The problem this site posed was one of mixed chemistry. The target, a MADF domain-containing protein from Protostomia, offered a patch where greasy and aromatic side chains sat among many positive charges, with a few acidic residues at one edge. A binder had to bury the greasy parts, answer the positive charges with negative ones, and still keep some positive charge of its own for the acids. The binder here was a small helical protein of 84 residues. The verdicts on binding came from judging the interfaces of computed structures; neither the structures nor the outcomes were measured.

Target sequence: MAKKKEQLLHFIDAYRSLPELWDIECPSYSNRLKKAAAYDVLIEKLKPLEPDAVRDSVVKKINNLRSTFRKELKKVNDSKRSGAGSEDVYVPSLWYFNELMFLVDQETPDTSESTFAVDNENSQDSVSERTL

Starting binder, the first parent sequence: MESEREKEPRRRFKRFREFLEKKLERGEIDFEIIHEAIDRFLESAPDEALRRYIYKDPEFRRVVRRIKRKDREELLGEDENEKN

The two are predicted to dock like this:
């Protein structure tokens, strides 16, 4: 039991170290050779858990981890909107929850980031966005 | 003659970008499906130079950023306080 948890943490750690597989803005994201090498790393990390692992096995594992993480995160957010006391705030029970937080921490607020990166001074809304 | 082979990847890119924009407008974002679709599209490019060109295209990058923003908003259930 503890060995399988350790093997899963090794897989997640390897995934985090390979941004070409999850960060669309990573310069290597479009690099076919780097993506193939990244999948090969994860295939080897998955074999202790799934001896017949292939690339598709890795893809399915990632999708499952991401889906489970997203459901857990939503429970936290939904419990905060209930306006309940601290005992009603959902505490993540997913034991690897913190290991997947990097999937969310990469987002920047759209209001603080240049919207559209509009560098053409086409009298855009950026001038009139001062809403009072 | 060569112009036709160069024009086909651009038409496929335009259709692919329009597909993503339509998903965004309908709020039908499935993060795993979108990642896979982008990967398959990039792998369909004839060579590495074209893949880099498509990926660095300002229109494509804008669509990618909108997908990430929308996914984050759905995941966290928050907006930029545009709610009244």
């Amino acid at each position: 039991m503890a060995k399988k948890k350790e093997q899963l943490l090794h897989f997640i750690d390897a995934y985090r170290s390979l941004p070409e597989l999850w960060d669309i803005e990573c310069p290597s994201y479009s690099n076919r050779l780097k993506k193939a090498a990244a999948y090969d790393v994860l295939i080897e990390k998955l074999k202790p858990l799934e001896p017949d692992a292939v690339r598709d096995s890795v893809v399915k594992k990632i999708n499952n981890l991401r889906s489970t993480f997203r459901k857990e995160l939503k429970k936290v957010n939904d419990s905060k909107r209930s306006g309940a006391g601290s005992e009603d705030v959902y505490v993540p029970s997913l034991w690897y929850f913190n290991e997947l937080m990097f999937l969310v921490d990469q987002e920047t607020p759209d209001t603080s980031e240049s919207t559209f990166a509009v560098d053409n001074e086409n009298s855009q809304d950026s001038v009139s966005e001062r809403t009072l | 003659m060569e112009s036709e082979r160069e024009k086909e990847p651009r038409r496929r890119f335009k259709r692919f970008r329009e597909f993503l924009e339509k998903k965004l407008e309908r709020g039908e974002i499935d993060f795993e499906i979108i990642h896979e679709a982008i990967d398959r599209f990039l792998e369909s490019a004839p060579d590495e130079a074209l893949r880099r060109y498509i990926y660095k295209d300002p229109e494509f990058r804008r669509v990618v950023r909108r997908i990430k923003r929308k996914d984050r908003e759905e995941l966290l259930g928050e907006d930029e306080n545009e709610k009244n």

Trial 1 made two replacements in the binder, E32K on helix 2 and R61K on helix 4. Together they were predicted to strongly destabilize the complex, so the parent sequence stayed. E32 had packed against the target's N63, while R61 only grazed the target's E25. No reliable pose came back for the variant. A likely reason is that E32K put a positive charge on a side of the binder that faces a largely positive surface.

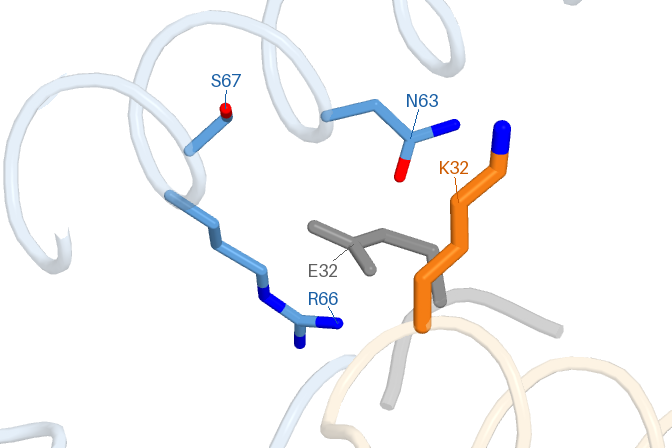
Close-up of E32K, with the old side chain in gray, the new one in orange and target residues N63, R66 and S67 in blue. Throughout, dashed lines are the polar contacts of just the one model drawn; the text counts only contacts that most of the models share.

Trial 2 paired F31Q on helix 2 with R65N on helix 4. The pair was predicted to destabilize the complex by a wide margin, and the parent sequence was kept. In the parent, F31 packed against the target's R66 and R65 formed a salt bridge with the target's E25. The new contacts could not be read with confidence, but asparagine has no charge with which to keep that salt bridge.

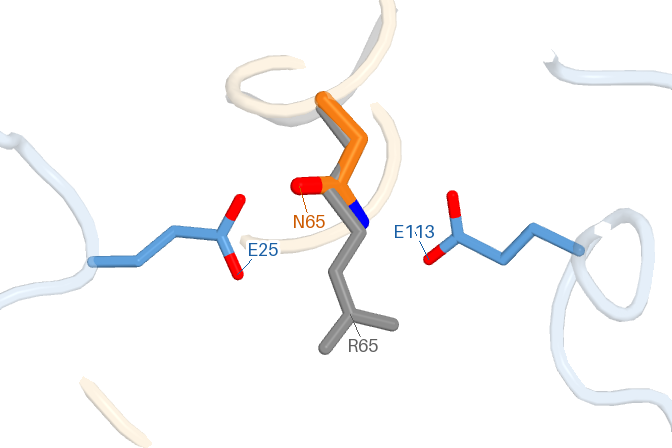
Close-up of R65N, laid onto the earlier design's pose, with target residues E25 and E113.

Trial 3 brought in R51Q on helix 3 and D71N on helix 4. The complex was predicted to be destabilized, though less severely, and the parent sequence stood. R51 had packed on the target's R32 despite their like charges, and D71 had a salt bridge with the target's R70. The variant's pose was uncertain. Losing the negative charge at 71 may have mattered, since asparagine cannot form that salt bridge.

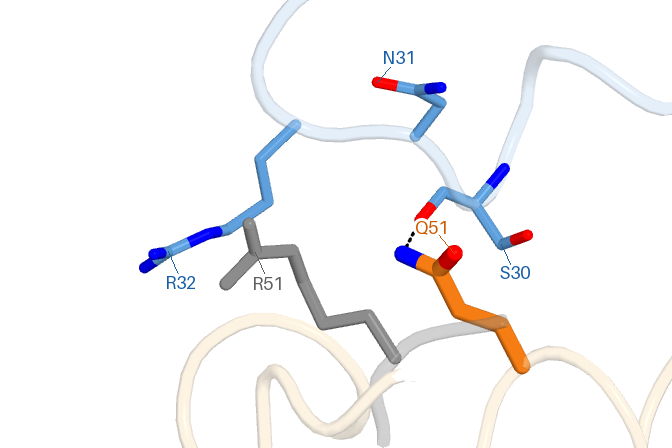
Close-up of R51Q, with target residues S30, N31 and R32.

In trial 4 the replacements were D39E on helix 2 and L76S on helix 4. These were predicted to strongly destabilize the complex, and neither was carried forward. D39 had hydrogen-bonded to the target's Y29 and paired with its K35; L76 had packed on the target's L73. The model gave no dependable view of what followed. Glutamate keeps the charge, so the swap of greasy leucine for small, polar serine is one plausible cause, but the pair was never separated.

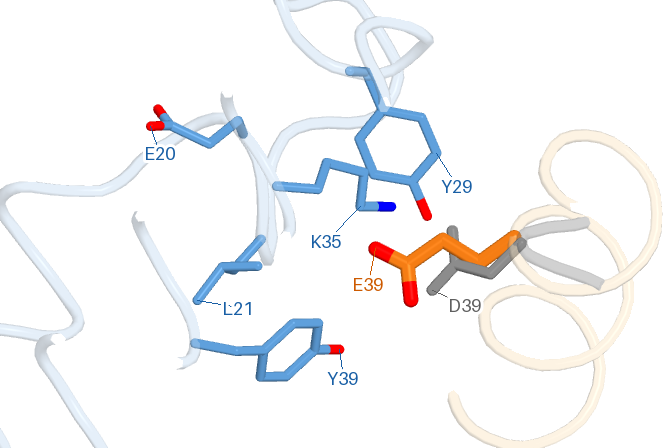
Close-up of D39E, laid onto the earlier design's pose, with target residues E20, L21, Y29, K35 and Y39.

Trial 5 tested L42Y on helix 2 with K68H on helix 4. Again the complex was predicted to be strongly destabilized, leaving the parent sequence in place. L42 had packed on the target's Y29 and S30, and K68 had bridged to the acids D23 and E25 of the target. The new pose was not trustworthy. Histidine is usually less positively charged than lysine, which would suit those acids less well.

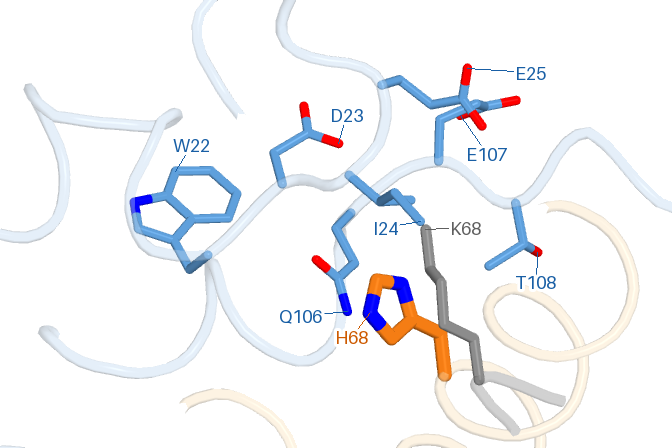
Close-up of K68H, with target residues W22, D23, I24, E25, Q106, E107 and T108.

Trial 6 combined H35N on helix 2 and Y55V on helix 3. It was predicted to destabilize the complex, and the parent sequence remained. H35 had packed on the target's W22 and hydrogen-bonded to its Y29. The side chain of Y55 had hydrogen-bonded to the target's backbone at I24, E25 and C26, while packing on I24, Y29 and S30. The variant's contacts were unclear, but valine's side chain cannot hydrogen-bond at all.

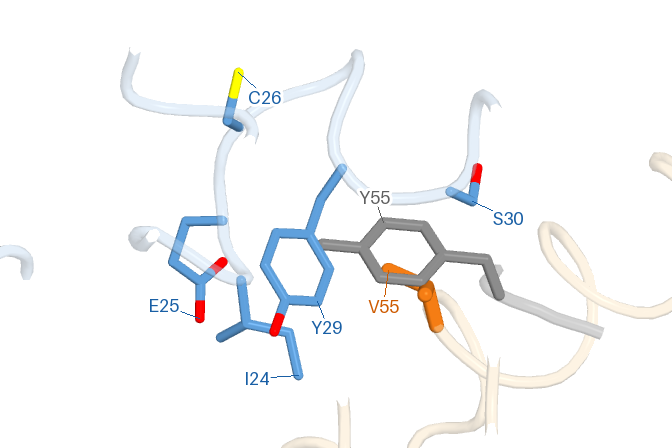
Close-up of Y55V, with target residues I24, E25, C26, Y29 and S30.

Trial 7 placed two aromatics on helix 3, R51Y and Y55F. The prediction was a destabilized complex, so neither was adopted. Y55F is the telling one chemically: phenylalanine keeps the ring of tyrosine but lacks the hydroxyl, so it could not hydrogen-bond to the target's loop backbone. That may explain the result, although R51Y also removed a positive charge and the pose was not confident.

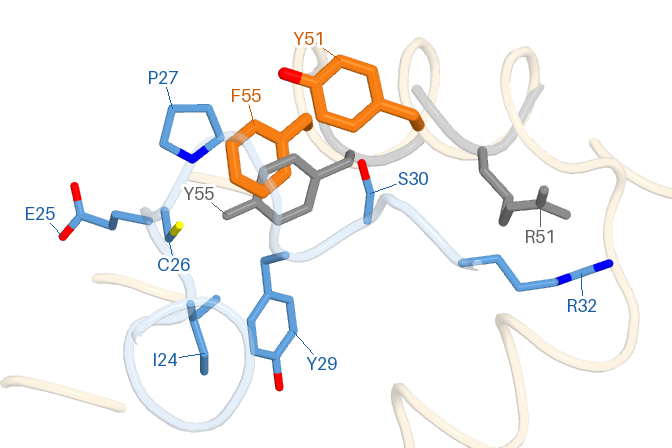
Close-up of Y55F and R51Y, laid onto the earlier design's pose, with target residues I24, E25, C26, P27, Y29, S30 and R32.

Trial 8 joined D39Y on helix 2 to Y55I on helix 3. The complex was predicted to be strongly destabilized, and the parent sequence was retained. D39Y gave up the negative charge that had faced the target's K35, and Y55I gave up the hydrogen bonds to the target's loop. Either loss could account for the outcome; with no firm pose, the two could not be told apart.

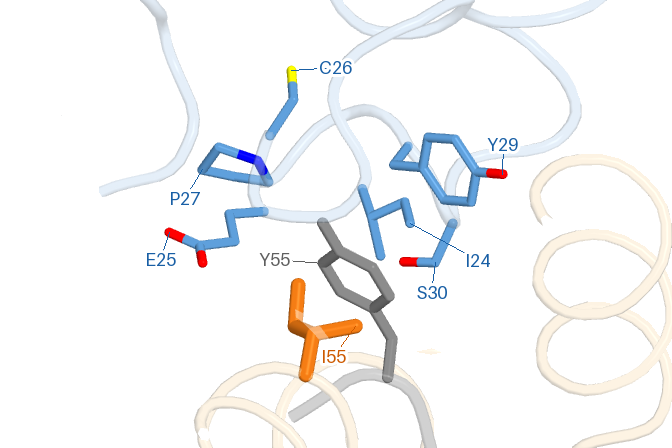
Close-up of Y55I, with target residues I24, E25, C26, P27, Y29 and S30.

Trial 9 changed R72M on helix 4 and G77Q in the loop that follows. This pair was predicted to strongly destabilize the complex, and the parent sequence held. R72 had made only light contact with the target's V104 and E107, and G77 had no lasting contact. The pose was again unreliable. Methionine carries no charge to set against the acidic E107, which may have counted against it.

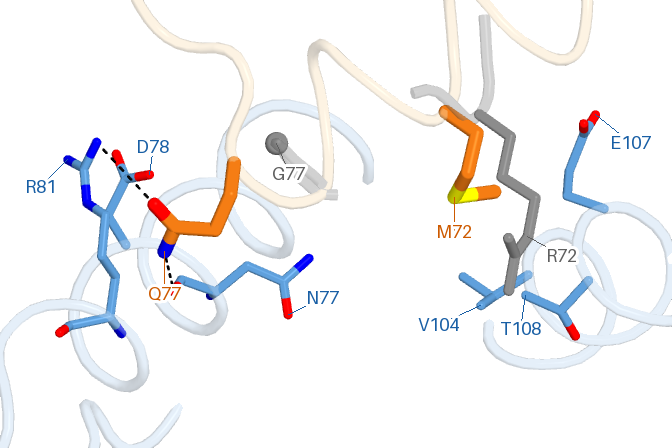
Close-up of R72M and G77Q, with target residues N77, D78, R81, V104, E107 and T108.

Trial 10 made the replacements A45I, in a loop, and Y55H, on helix 3. They were predicted to strongly stabilize the complex, and both entered the parent sequence. H55 kept a side-chain hydrogen bond to the target's backbone at I24 and packed on P27, Y29 and S30. The backbone of I45 now hydrogen-bonded to the target's R32, and E43 paired with R32 too. Some contacts were lost, including D39's hydrogen bond to Y29. Histidine is an aromatic that can still hydrogen-bond, which may be why it suited this spot, but A45I shares the credit.

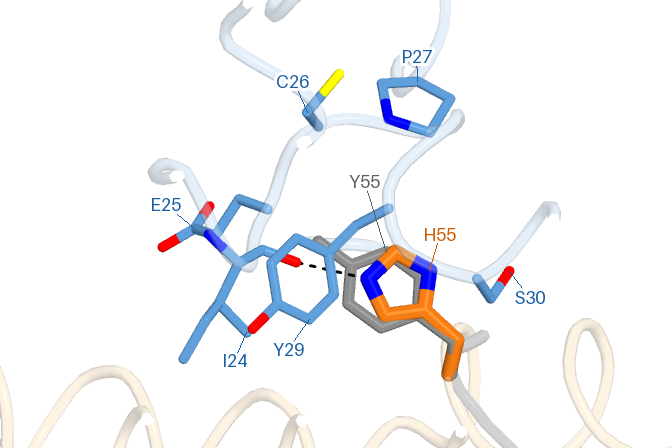
Close-up of Y55H, with the old binder laid onto the new pose and target residues I24, E25, C26, P27, Y29 and S30.

Trial 11 introduced R61H and R62Y, both on helix 4. The complex was predicted to be destabilized, and the parent sequence went on unchanged. H61 actually packed on the target's E25, where R61 had only brushed it, and position 62 had no steady contact before or after. The contacts do not explain this result.

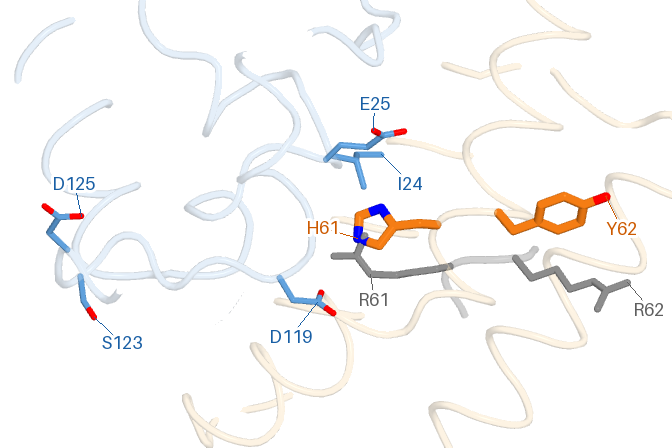
Close-up of R61H and R62Y, with target residues I24, E25, D119, S123 and D125.

Trial 12 paired H35E on helix 2 with V64L on helix 4. The pair was predicted to stabilize the complex and was carried forward. Position 35 still packed on the target's I24, but traded its hydrogen bond with Y29 for a salt bridge with R66. L64 stayed packed on I24, as V64 had been. A negative charge facing R66 is a reasonable explanation, though V64L was not tested apart from it.

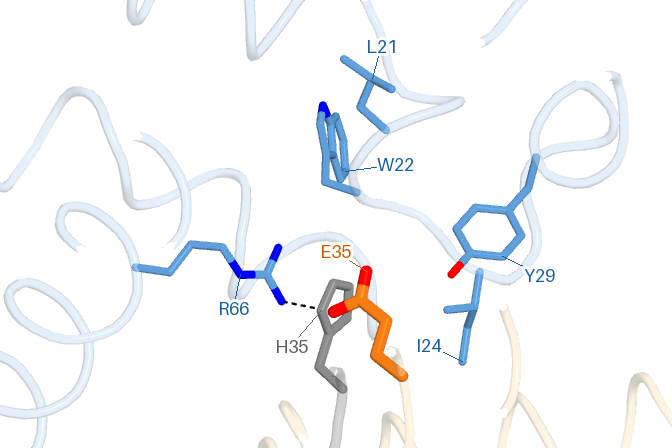
Close-up of H35E, with target residues L21, W22, I24, Y29 and R66.

Trial 13 tried R72N on helix 4 and D79E in the loop near the binder's end. They were predicted to strongly destabilize the complex, and the parent sequence stayed put. On paper N72 gained contacts: hydrogen bonds to the target's V104 backbone and to E107, where R72 had only packed on V104. Residue 79 touched nothing steadily in either form. The listed contacts do not account for so large a loss.

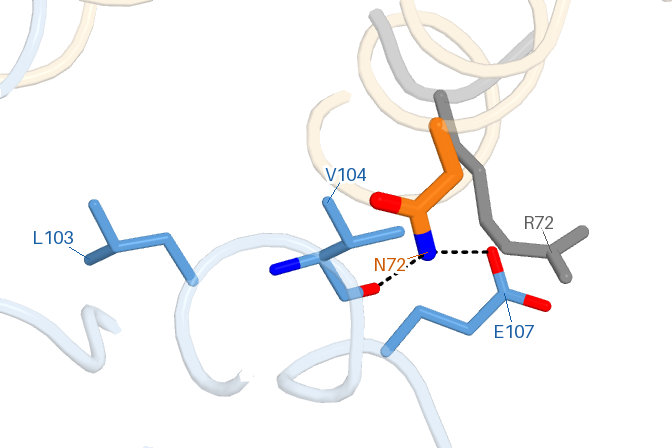
Close-up of R72N, with target residues L103, V104 and E107.

Trial 14 set R65Y beside R72H, both on helix 4. The prediction was a strongly destabilized complex, so both were dropped. R65 had formed salt bridges with the target's E25 and D110, and R72 had packed on V104. No pose could be relied on, but tyrosine, being neutral, could not replace those salt bridges.

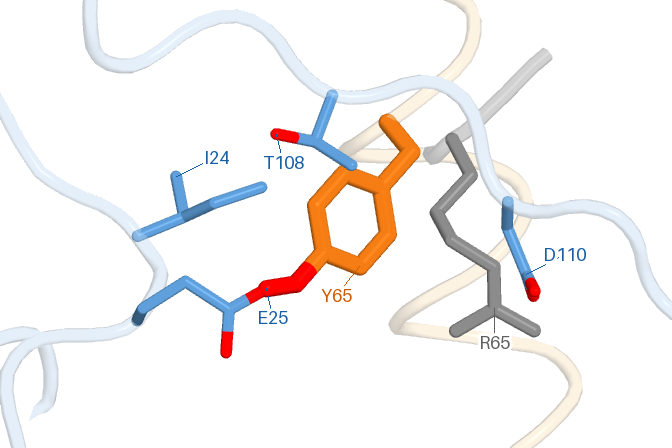
Close-up of R65Y, with target residues I24, E25, T108 and D110.

Trial 15 put glutamine at two places, K56Q on helix 3 and R61Q on helix 4. This was predicted to stabilize the complex, and both joined the parent sequence. Locally it looked like a poor trade: R61 had bonded to the target's E25, whereas Q61 only grazed I24 and E25, and Q56 just reached P27. The binder's pose shifted, however, with F31 now packing on I24 and R72 hydrogen-bonding to the backbone of V104. Whether those gains caused the improvement is uncertain.

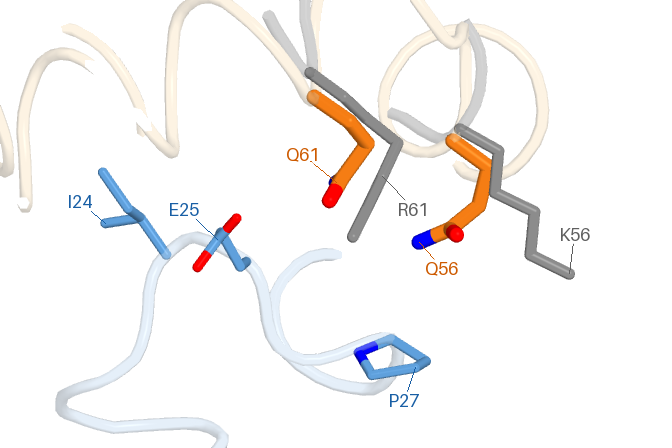
Close-up of R61Q and K56Q, with target residues I24, E25 and P27.

Trial 16 combined E32D on helix 2 with P46W in a loop. It was predicted to destabilize the complex, and the parent sequence was left alone. D32 gained a salt bridge with the target's R66, which E32 had only skimmed, while W46 lost the slight contact P46 had with R32. The pose shifted again, and the contacts offer no clear reason for the outcome.

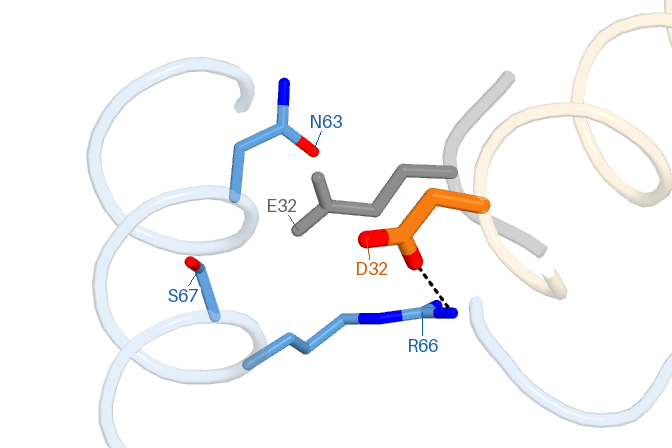
Close-up of E32D, with target residues N63, R66 and S67.

Trial 17 consisted of E43D on helix 2 and D79P in the loop near the binder's end. The complex was predicted to be strongly destabilized, and neither was kept. E43 had held the target's R32 twice, by a salt bridge and by a backbone hydrogen bond, while D79 had no steady contact. The new pose was not dependable. Aspartate has the same charge but a shorter side chain, which may not have reached R32 as well.

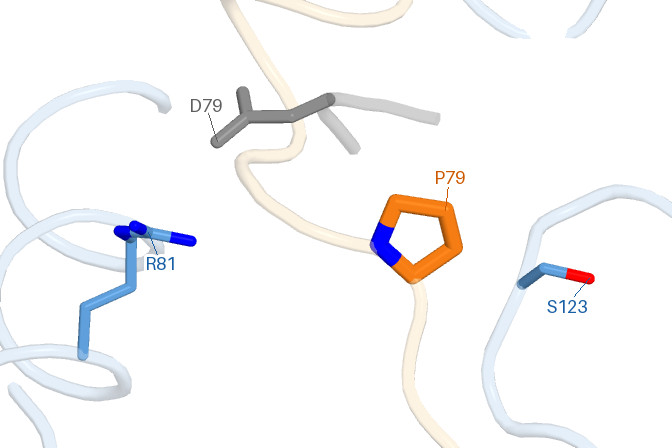
Close-up of D79P, laid onto the earlier design's pose, with target residues R81 and S123.

The best design overall was therefore the parent sequence from trial 15, carrying A45I, Y55H, H35E, V64L, K56Q and R61Q, and it was predicted to be far more stable in complex than the start.

Final binder: MESEREKEPRRRFKRFREFLEKKLERGEIDFEIIEEAIDRFLESIPDEALRRYIHQDPEFQRVLRRIKRKDREELLGEDENEKN

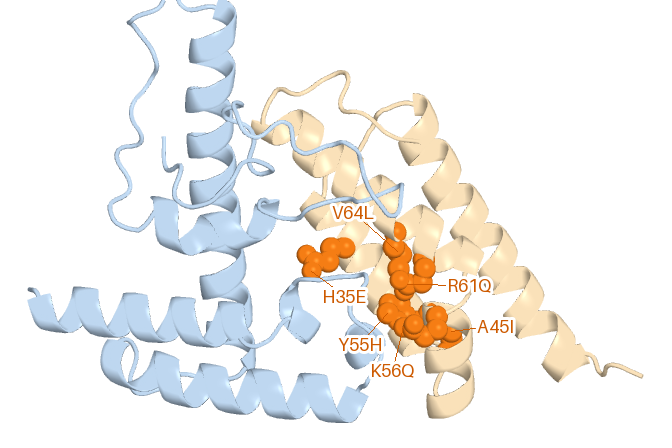
The whole final complex, with the target in pale blue, the binder in pale orange and the side chains that differ from the start as orange spheres.

What did this target want from a binder? Because replacements came in pairs, these lessons are leanings, not proofs. Along helix 2, the predictions favored negative charge against the target's basic residues: E35 toward R66, D39 toward K35 and E43 toward R32. Charge alone was not enough, since D39E and E43D both sat in losing pairs. On helix 4, D71 played a similar part toward R70.

Position 55 favored an aromatic that could hydrogen-bond to the target's loop backbone. Histidine was in a winning pair, while valine, phenylalanine and isoleucine were all in losing ones. On helix 4, the predictions favored keeping R65, K68 and R72 positively charged near the target's acidic residues; every substitute tried there sat in a losing pair. Greasy side chains suited F31 and L64, near I24, as well as L42 against Y29 and L75 and L76 against L73.

The things to avoid were polar replacements at the greasy contacts, neutral ones at the salt bridges, and faith in any single new contact. N72 and D32 both gained bonds in losing pairs, while Q61 lost them in a winning one.